Interviewer: The target is an antitoxin from the Enterobacter cloacae complex: MKSYITVHSCIIGSGNDFEIDYSSDCMHFEKRDKAIKHGLKNQGSDDFNVGVVDDGRLVSLDWMNEVVSSDPDELHKIELAIGLND

The starting antibody Fv, numbered sequentially along each chain, is: VH: QVQLVQSGAEVKKPGASVKVSCKASGYTSGLNYISWVRQAPGQGIEWMGWIFFYNDSTNYAQKVQGRVTMTTDRSTSTAYMDLRSLRSDDTAVYYCARHPPPISPNSTYYFSMIVWGQGTTVTVSS VL: DVVMTQSPLSLPVTLGQPASISCRSSQSLVDSDGNNNLNWFQQRPGQSPRRLIYKASNLASGVPDRFSGSGSGTDFTLKISRVEAEDVGFYYCMQNLQLPLTFGGGTKVEIK

The two are predicted to dock like this:
Amino acid sequence: MKSYITVHSCIIGSGNDFEIDYSSDCMHFEKRDKAIKHGLKNQGSDDFNVGVVDDGRLVSLDWMNEVVSSDPDELHKIELAIGLND
Amino acid sequence: QVQLVQSGAEVKKPGASVKVSCKASGYTSGLNYISWVRQAPGQGIEWMGWIFFYNDSTNYAQKVQGRVTMTTDRSTSTAYMDLRSLRSDDTAVYYCARHPPPISPNSTYYFSMIVWGQGTTVTVSS
Amino acid sequence: DVVMTQSPLSLPVTLGQPASISCRSSQSLVDSDGNNNLNWFQQRPGQSPRRLIYKASNLASGVPDRFSGSGSGTDFTLKISRVEAEDVGFYYCMQNLQLPLTFGGGTKVEIK
């Protein structure tokens, strides 16, 4: 069963020495459009991605409805950072 | 929903300067990378550089290095491109384009130019 | 700088027929993750460019599936399976492996 969350990123540093601090309220939506509306409402100054969750696992991140990451190792790190399964 | 809105057309003489604005809204209102490109009449597309909204760091293409300054105003979500010492071969349509947020330092995906402004025609003539 | 070379420069097509555009890079566009850092853009007359394809073969959001991209390394192809009137315009490839970002010279698609 797929659901959608918002994943907000804060970029620290610049160029090749930046880090990304991820956060999410882990609010699950059944439709992508609702996750996007939620992200826009709560965006502030940080960008957000829509995360696709399948059976409790983050399986992709997208921006503007296009996949920006589907790498399992990268997504697992983000999963842990946002506390998806806490 | 998502848009980049640029300032209006400009007519300039050689030696003058032009400053083009690019206001972001919706998804593009986040503090991330904006590229500037230009397209001379009947010609292809040339990348001029990018600015990182978060900390104002820049990377300029060699051809315009020394003549271009890119800046931001975070309070209005607006990026600016200032091109000085204009020449007739600077006549072009200038575009701003928004990249997706980076996911990691090794990701090349964040330079994808997903959202484009409507373009600003700059004409440099004697 | 990575040089991007497109062919043909002009492509007159008949409505309903396929079209194919080639792009070659002066060096491999494959990154350390195995992705091809090649994009295709469409520019309709009087409009801003619009991204069609990313990572060589992925269809961008809202782009009709009659468009497809293929290729790897240094040789890439954009195909339109059945050309429609709205497909008239210029097509550009772009590499995003490294800065400066560089574009092909463009291919003009027009209905004959």
């Amino acid at each position: 069963m797929k659901s959608y969350i918002t994943v907000h990123s804060c970029i620290i540093g610049s160029g090749n020495d930046f880090e990304i601090d991820y956060s999410s309220d882990c609010m699950h939506f059944e439709k992508r459009d609702k996750a996007i509306k939620h992200g826009l409402k709560n965006q502030g100054s940080d960008d957000f991605n829509v995360g696709v969750v399948d059976d409790g696992r983050l399986v992709s991140l997208d921006w503007m409805n296009e996949v920006v990451s589907s790498d399992p190792d990268e997504l697992h790190k983000i999963e842990l950072a946002i506390g998806l399964n806490d | 929903q998502v848009q980049l809105v640029q300032s209006g057309a400009e007519v300039k003489k050689p030696g003058a300067s032009v400053k083009v604005s690019c206001k972001a809204s919706g998804y593009t209102s986040g503090l991330n990378y904006i590229s500037w490109v230009r397209q001379a009449p009947g010609q292809g597309i040339e990348w001029m550089g990018w600015i990182f909204f978060y900390n104002d760091s820049t990377n300029y293409a060699q051809k315009v290095q020394g003549r271009v300054t890119m800046t931001t105003d975070r309070s209005t979500s607006t990026a600016y491109m200032d091109l000085r010492s204009l020449r007739s071969d600077d006549t072009a349509v200038y575009y701003c384009a928004r990249h997706p947020p980076p996911i990691s330092p090794n990701s090349t995906y964040y330079f994808s130019m997903i959202v484009w402004g409507q373009g600003t025609t700059v004409t440099v003539s004697s | 700088d990575v040089v991007m070379t497109q062919s043909p420069l002009s492509l007159p097509v008949t409505l309903g027929q396929p079209a194919s555009i080639s792009c070659r890079s002066s060096q491999s566009l494959v990154d350390s993750d195995g992705n091809n850092n090649l994009n295709w853009f469409q520019q309709r007359p009087g409009q801003s460019p619009r991204r069609l394809i990313y990572k060589a073969s992925n269809l961008a959001s809202g782009v009709p599936d009659r468009f497809s991209g293929s290729g790897s390394g240094t040789d890439f192809t954009l195909k339109i399976s059945r050309v429609e009137a709205e497909d008239v315009g210029f097509y550009y490839c772009m590499q995003n492996l490294q800065l400066p970002l560089t574009f092909g010279g463009g291919t003009k698609v027009e209905i004959k």

Designer: All structures and effects on binding here are a prediction model's presumably reasonable guesses, not measurements.

Interviewer: Do VH L31R and H99F render the binder less effective?

Designer: Yes, less effective, by prediction. VH L31 only grazes target D47, and VH H99 grazes target W63. The variant has no reliable pose, so I can't trace the loss to either substitution. The starting design remains the reference.

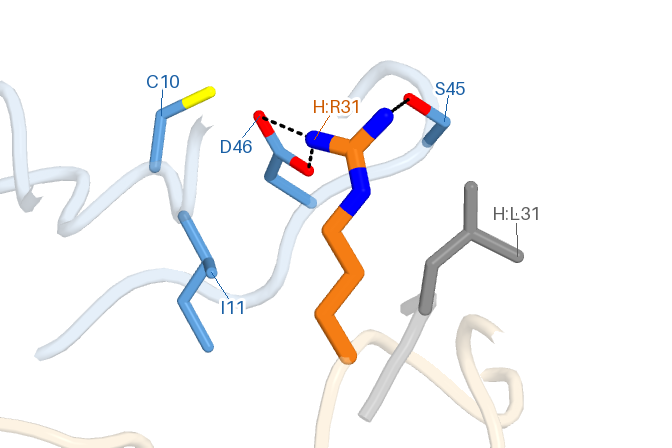
VH L31R near target I11, S45 and D46, with the old side chain gray, the new one orange and the target's residues blue. In every panel, a dashed line is a polar contact in that particular model; only those that persist from model to model count as bonds in the text.

Interviewer: Is binding better after VH G30E and I103V with VL D33S, or not?

Designer: Better, the model says, and this becomes the reference. The binder shifts. VH V103 keeps isoleucine's backbone hydrogen bond to target Y22 and its packing on V68, and adds L61. VL S33 gains a hydrogen bond to target D71, which aspartate might repel. VH E30 makes no lasting contact, while VH R98 now pairs with target D46. No single substitution can take the credit.

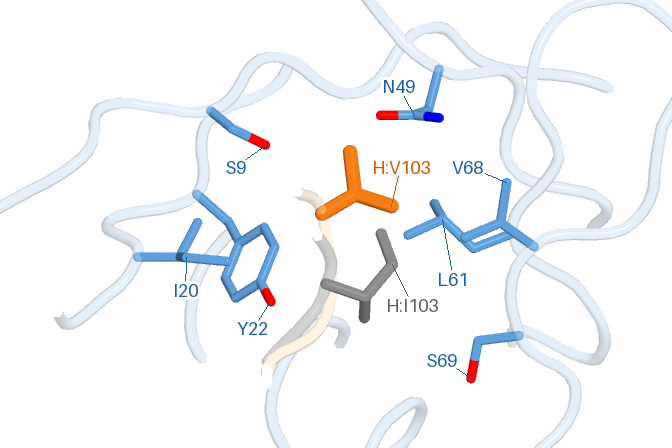
VH I103V among target Y22, L61 and V68.

Interviewer: Are VH P100G and Y110F with VL S33F and L99E an improvement over the reference?

Designer: No, a large predicted step backward, with no dependable pose. In the reference, VH P100 rests on target W63 and VL S33 bonds to target D71; the other two positions make no steady contact. Glycine may loosen CDR-H3, and phenylalanine cannot replace serine's hydrogen bond.

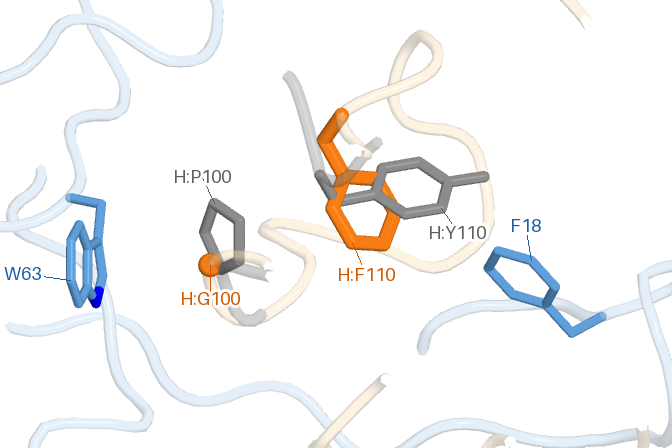
VH Y110F and P100G, laid onto the earlier design's pose, with target F18 and W63.

Interviewer: Would I regret ordering VH I114K with VL V30L and N37Y?

Designer: Probably; predicted binding gets much worse, and the model cannot place the binder confidently. Of the three original residues, only VH I114 steadily touches the target, at W63. A charge may suit that aromatic surface poorly, but the VL substitutions could also contribute.

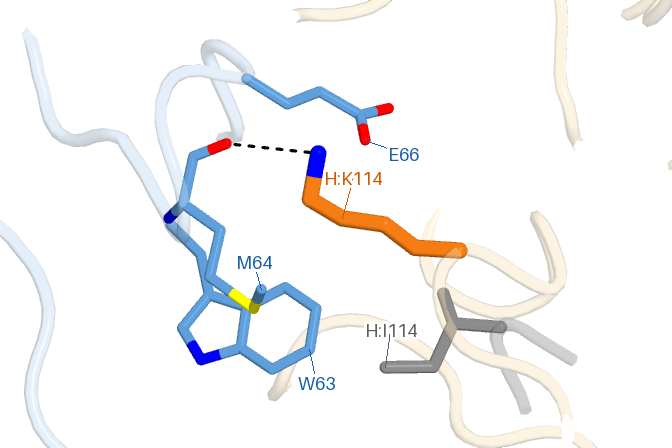
VH I114K beside target W63, M64 and E66.

Interviewer: Do VH E30D, N32A and V103I make the binder less effective?

Designer: Yes, it is predicted to be less effective. VH position 30 still has no steady partner, and alanine at 32 gives up a faint touch on target D47. Isoleucine at 103 keeps target Y22 and V68 but loses L61, while the pose shifts and VH R98 loses its salt bridge. Valine may fit better, though this trial doesn't isolate it.

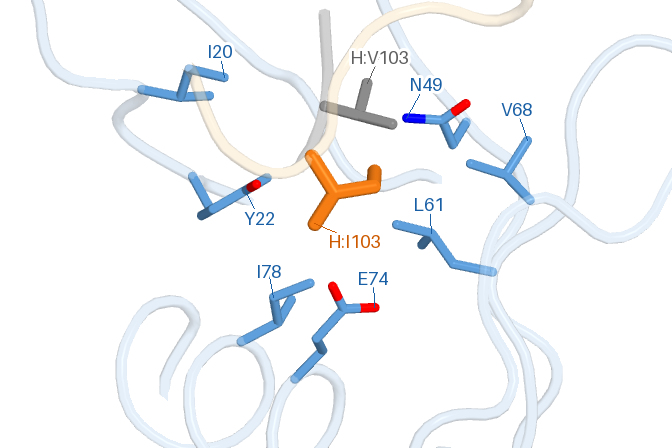
VH V103I with target Y22, L61 and V68.

Interviewer: After VH F52S, R98D and N106L, is binding better or not?

Designer: Not better. It's computed to be far worse, with no trustworthy pose. VH F52 packs against target I11 in the reference, and serine offers much less surface. VH R98D turns the salt-bridge partner of target D46 into a like charge. Either could hurt; VH N106 has no steady contact to lose.

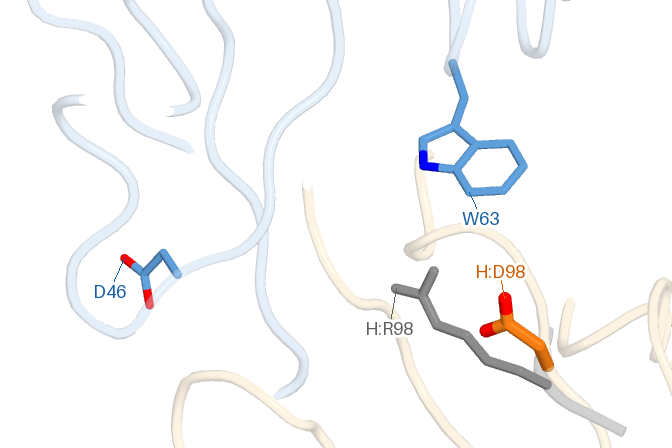
VH R98D near target D46 and W63.

Interviewer: Does VH S104G with VL S33D and Y54F improve on the reference?

Designer: No, the prediction is a big step backward, and the pose is unresolved. All three original residues make hydrogen bonds: VH S104 to target E74, VL S33 to target D71, and VL Y54 to the backbone of target V67. Each substitution removes a hydroxyl, and the aspartate may also repel D71.

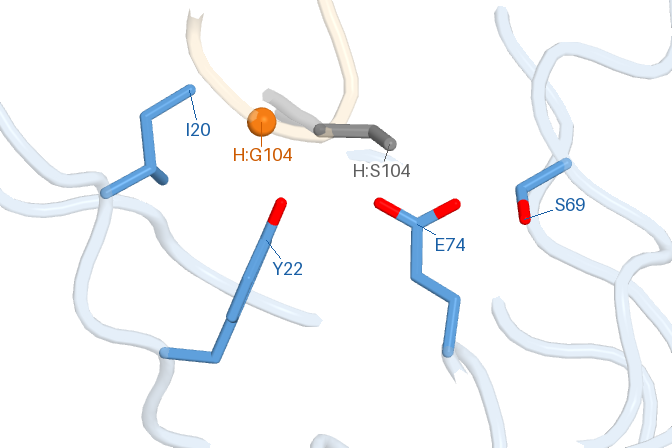
VH S104G near target Y22, S69 and E74.

Interviewer: Are VH E30H, Y54R, V103T and Y109H something I'd regret ordering?

Designer: Probably, as modelled binding gets worse. VH H30 newly reaches target Q43, G44 and S45. VH R54 trades packing on target I11 for a salt bridge to D46, which VH R98 loses. VH T103 bonds to target E74 but leaves L61, and VH H109 loses tyrosine's hold on target E66 and V68. In this shifted pose, the added polar contacts apparently don't repay the lost packing.

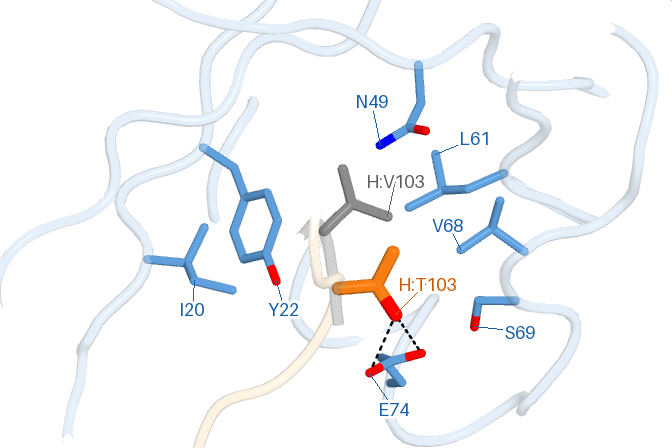
VH V103T among target Y22, L61, V68, S69 and E74.

Interviewer: Does VH I114K alone render the binder less effective?

Designer: Yes, less effective in the model. Lysine keeps isoleucine's contact with target W63, adds M64 and forms a salt bridge with E66. However, VH R98 loses its bridge to target D46, and VL K55 its bond to the backbone of target V68. Those losses, or the cost of stripping water from a charge, may outweigh the gain.

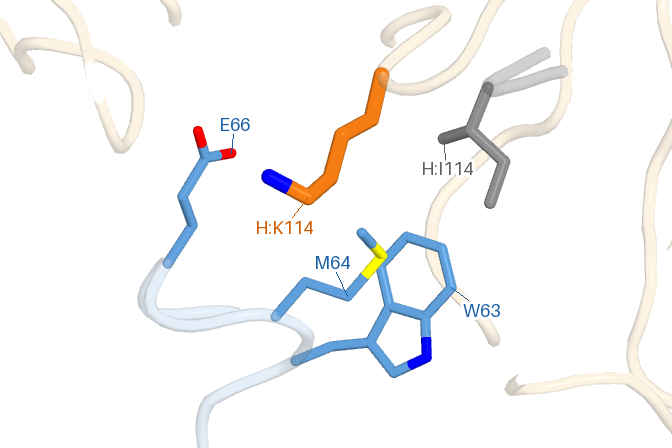
VH I114K with target W63, M64 and E66.

Interviewer: Is binding better with VH N32H, or not?

Designer: Better, yes, as predicted, so it becomes the reference. Asparagine merely brushes target D47, whereas histidine hydrogen-bonds to it. With just one substitution, that bond to an acidic loop is the likely explanation.

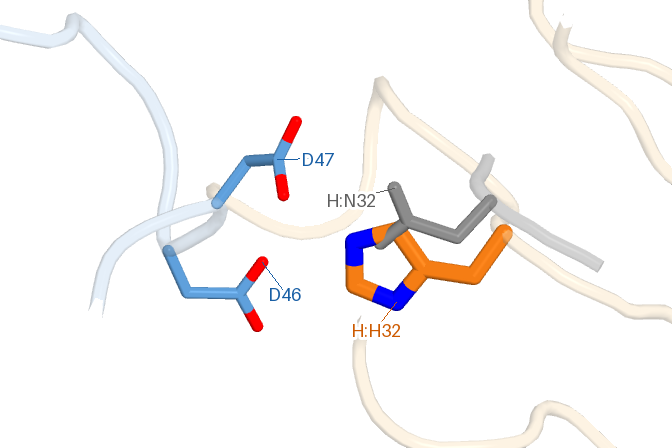
VH N32H beside target D46 and D47.

Interviewer: Are VH T28H, D56G and P102I with VL A60S an improvement?

Designer: Yes, a predicted improvement, and all four carry forward. VH T28 hardly reaches target D46, but histidine lies against S45 and bonds to its backbone, while its own backbone bonds to Q43. VH I102 packs on the hydrophobic target residues F18 and I20, where proline only skims I11 and I20. VH G56 and VL S60 make no steady contact. The pose shifts, and the gain comes despite losing the VH H32 hydrogen bond and the VH R98 salt bridge.

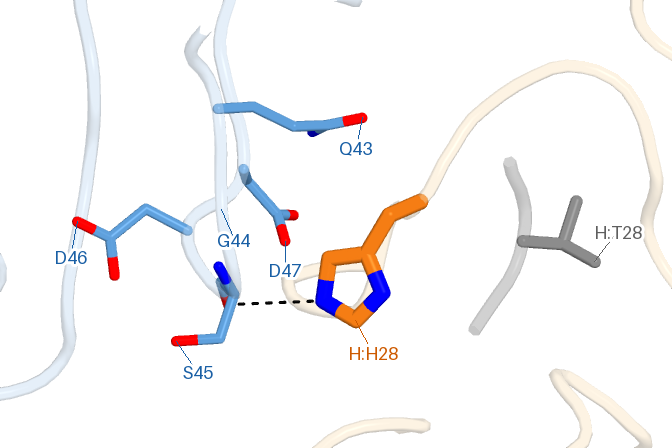
VH T28H along target Q43, S45 and D46.

Interviewer: Would I regret VH G26N, S29L and F52I?

Designer: Probably; expect much worse binding. Leucine cannot keep the hydrogen bond from VH S29 to target D47, and neighbouring VH E30 loses its backbone bond there too. VH N26 drops glycine's faint contact with target L40, while VH I52 still touches target F18, as phenylalanine does. Disruption of CDR-H1 is plausible, but the blame can't be divided.

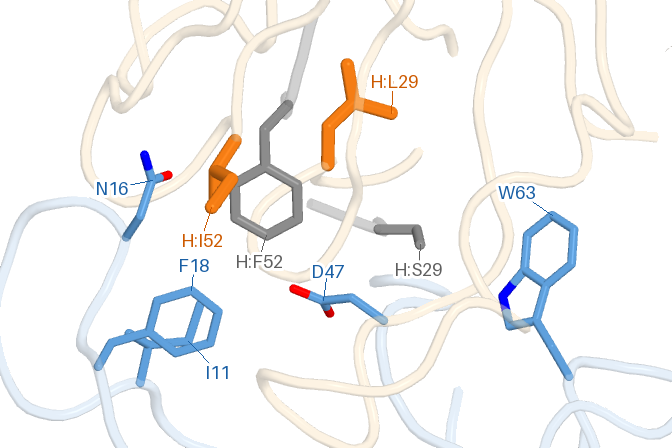
VH F52I and S29L with target I11, F18 and D47.

Interviewer: Do VH L31K, F52W and P105V leave the binder less effective?

Designer: Yes, the model finds it less effective. VH K31 keeps leucine's packing on target I11 and D47, and adds hydrogen bonds to S9 and a salt bridge to D47. But the pose moves, and VH positions 52 and 105 both lose target F18. I infer that covering that aromatic ring matters more than the new charge pair.

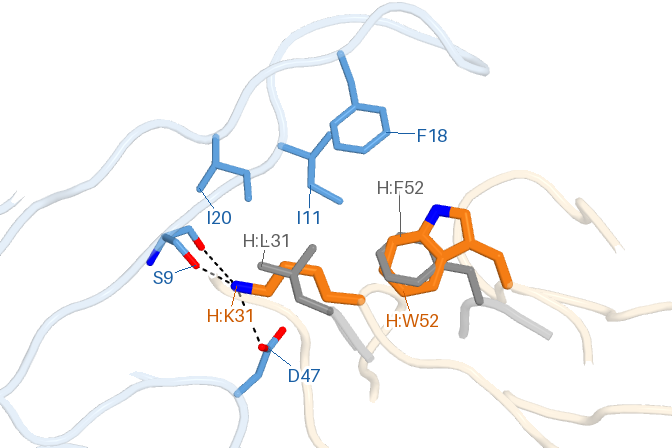
VH L31K and F52W near target S9, I11, F18 and D47.

Interviewer: Is binding better after VH H28Q, or not?

Designer: No, it's predicted to be far worse. Glutamine loses histidine's hydrogen bonds to target Q43 and S45, and only brushes S45 and D47. VH P101 also leaves target V68. Polarity alone seems insufficient here; the flat, rigid ring may be what fits this loop.

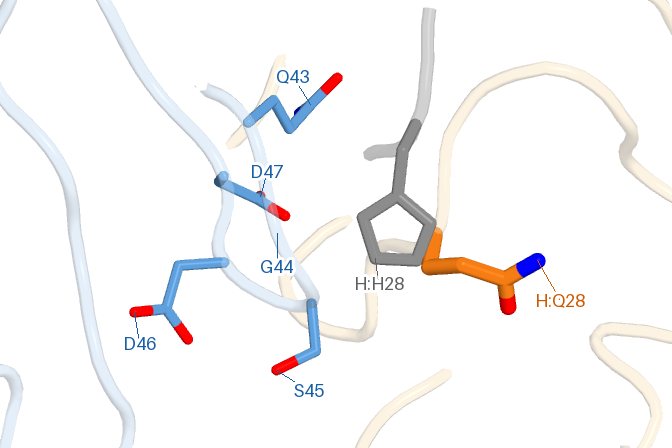
VH H28Q beside target Q43, S45 and D47.

Interviewer: Is VH F52I by itself an improvement over the reference?

Designer: No, a large step backward in the prediction. Here isoleucine loses phenylalanine's contact with target F18, and CDR-H3 loses packing on target I20, V68 and E74. Since isoleucine does touch F18 in the earlier combination and tryptophan doesn't, I suspect phenylalanine's particular shape matters, beyond being hydrophobic or aromatic.

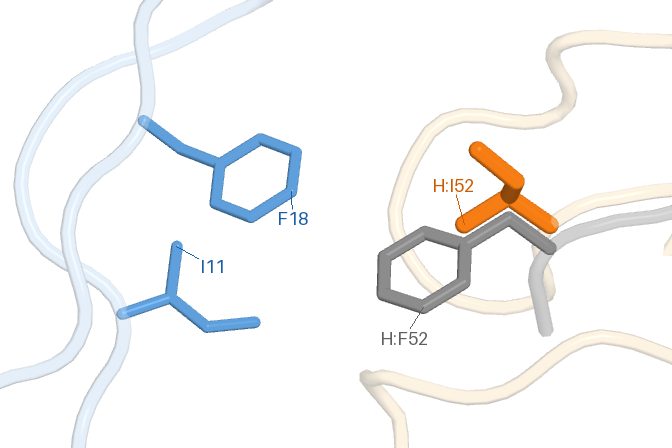
VH F52I with target I11 and F18.

Interviewer: Are VH Y54F and S104Y something I'd regret ordering?

Designer: No, predicted binding improves greatly, and this is the new reference. VH F54 keeps tyrosine's contact with target I11 and adds S14 and F18. VH Y104 exchanges serine's hydrogen bond to target E74 for broad packing on Y22 and on the helical residues E74, K77 and I78. VH L31 also reaches target F18 and I20. Burying more nonpolar surface probably explains it, though neither substitution is tested alone.

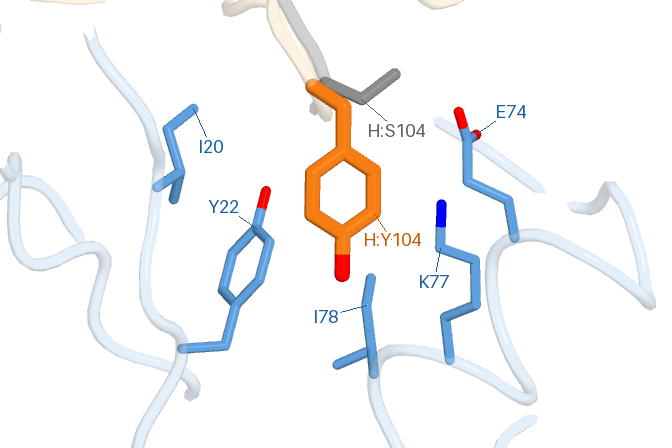
VH S104Y against target Y22, E74, K77 and I78.

Interviewer: Do VH H28T and I114K render the binder less effective?

Designer: Yes, far less, by prediction. Threonine loses histidine's contacts with target Q43, S45 and D46. VH K114 keeps target W63 and E66 and adds a salt bridge to E66, but VH V115 slips off W63. The result agrees with the earlier single substitutions at both positions.

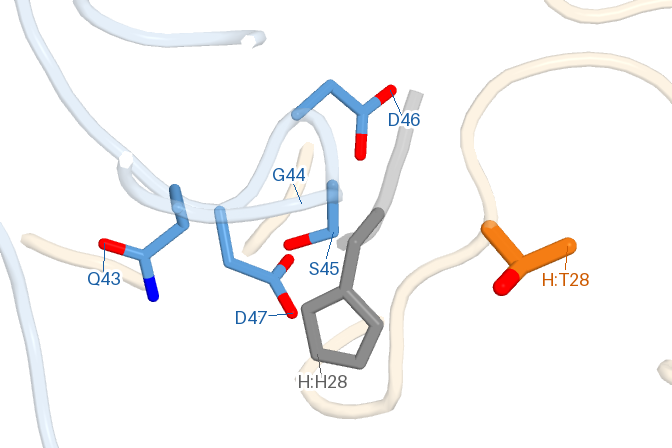
VH H28T near target Q43, S45 and D46.

Interviewer: With VH P100L and I114K, is binding better or not?

Designer: It's modelled as much worse, without a credible pose. VH P100 only skims target V68, so its value may lie in shaping CDR-H3. Lysine again replaces the isoleucine lying on target W63 and E66, so I can't single out the proline.

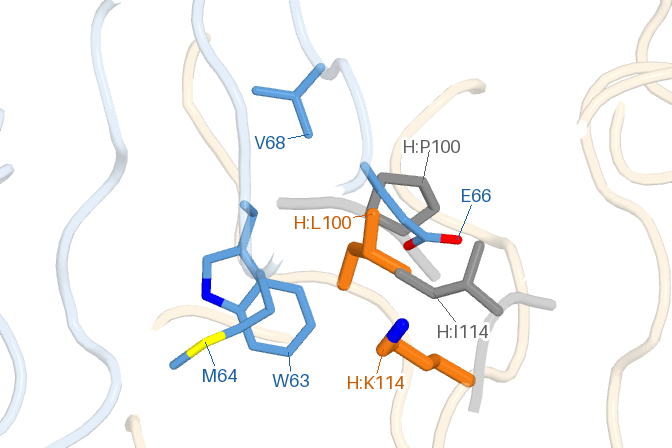
VH I114K and P100L with target W63, E66 and V68.

Interviewer: Which design comes out best?

Designer: The reference carrying VH T28H, G30E, N32H, Y54F, D56G, P102I, I103V and S104Y, with VL D33S and A60S. It is predicted to bind far better than the start, with a confidently modelled interface: VH: QVQLVQSGAEVKKPGASVKVSCKASGYHSELHYISWVRQAPGQGIEWMGWIFFFNGSTNYAQKVQGRVTMTTDRSTSTAYMDLRSLRSDDTAVYYCARHPPIVYPNSTYYFSMIVWGQGTTVTVSS VL: DVVMTQSPLSLPVTLGQPASISCRSSQSLVDSSGNNNLNWFQQRPGQSPRRLIYKASNLSSGVPDRFSGSGSGTDFTLKISRVEAEDVGFYYCMQNLQLPLTFGGGTKVEIK

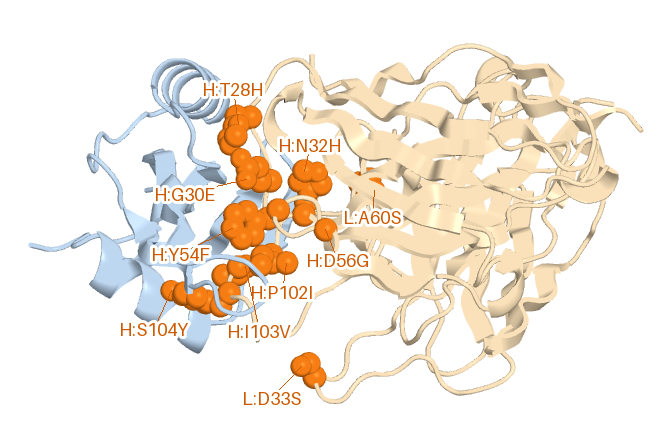
The whole final complex, with the target pale blue, the binder pale orange and side chains that differ from the start as orange spheres.

Interviewer: What does this target want from a binder?

Designer: The predictions favor close hydrophobic packing, mostly from VH. Target I11, F18 and I20 are covered by VH L31, F52, F54, I102 and P105. VH V103 bonds through its backbone to target Y22, and the large ring of VH Y104 spans Y22 and the nearby helix. Target W63 takes VH V2, Y27, P101, I114 and V115, while VL R51 pairs with target E66.

The target loop from Q43 to D47 suits well-placed hydrogen bonds, from histidine at VH 28, serine at 29 and the backbone at 30 and 31.

The predictions argue most directly against replacing VH H28 or F52 and against lysine at VH 114. Replacing VH P100 also fares badly, though only in combinations. Above all, they discourage trading packing for charge pairs: several variants gain a salt bridge and are still predicted to bind worse.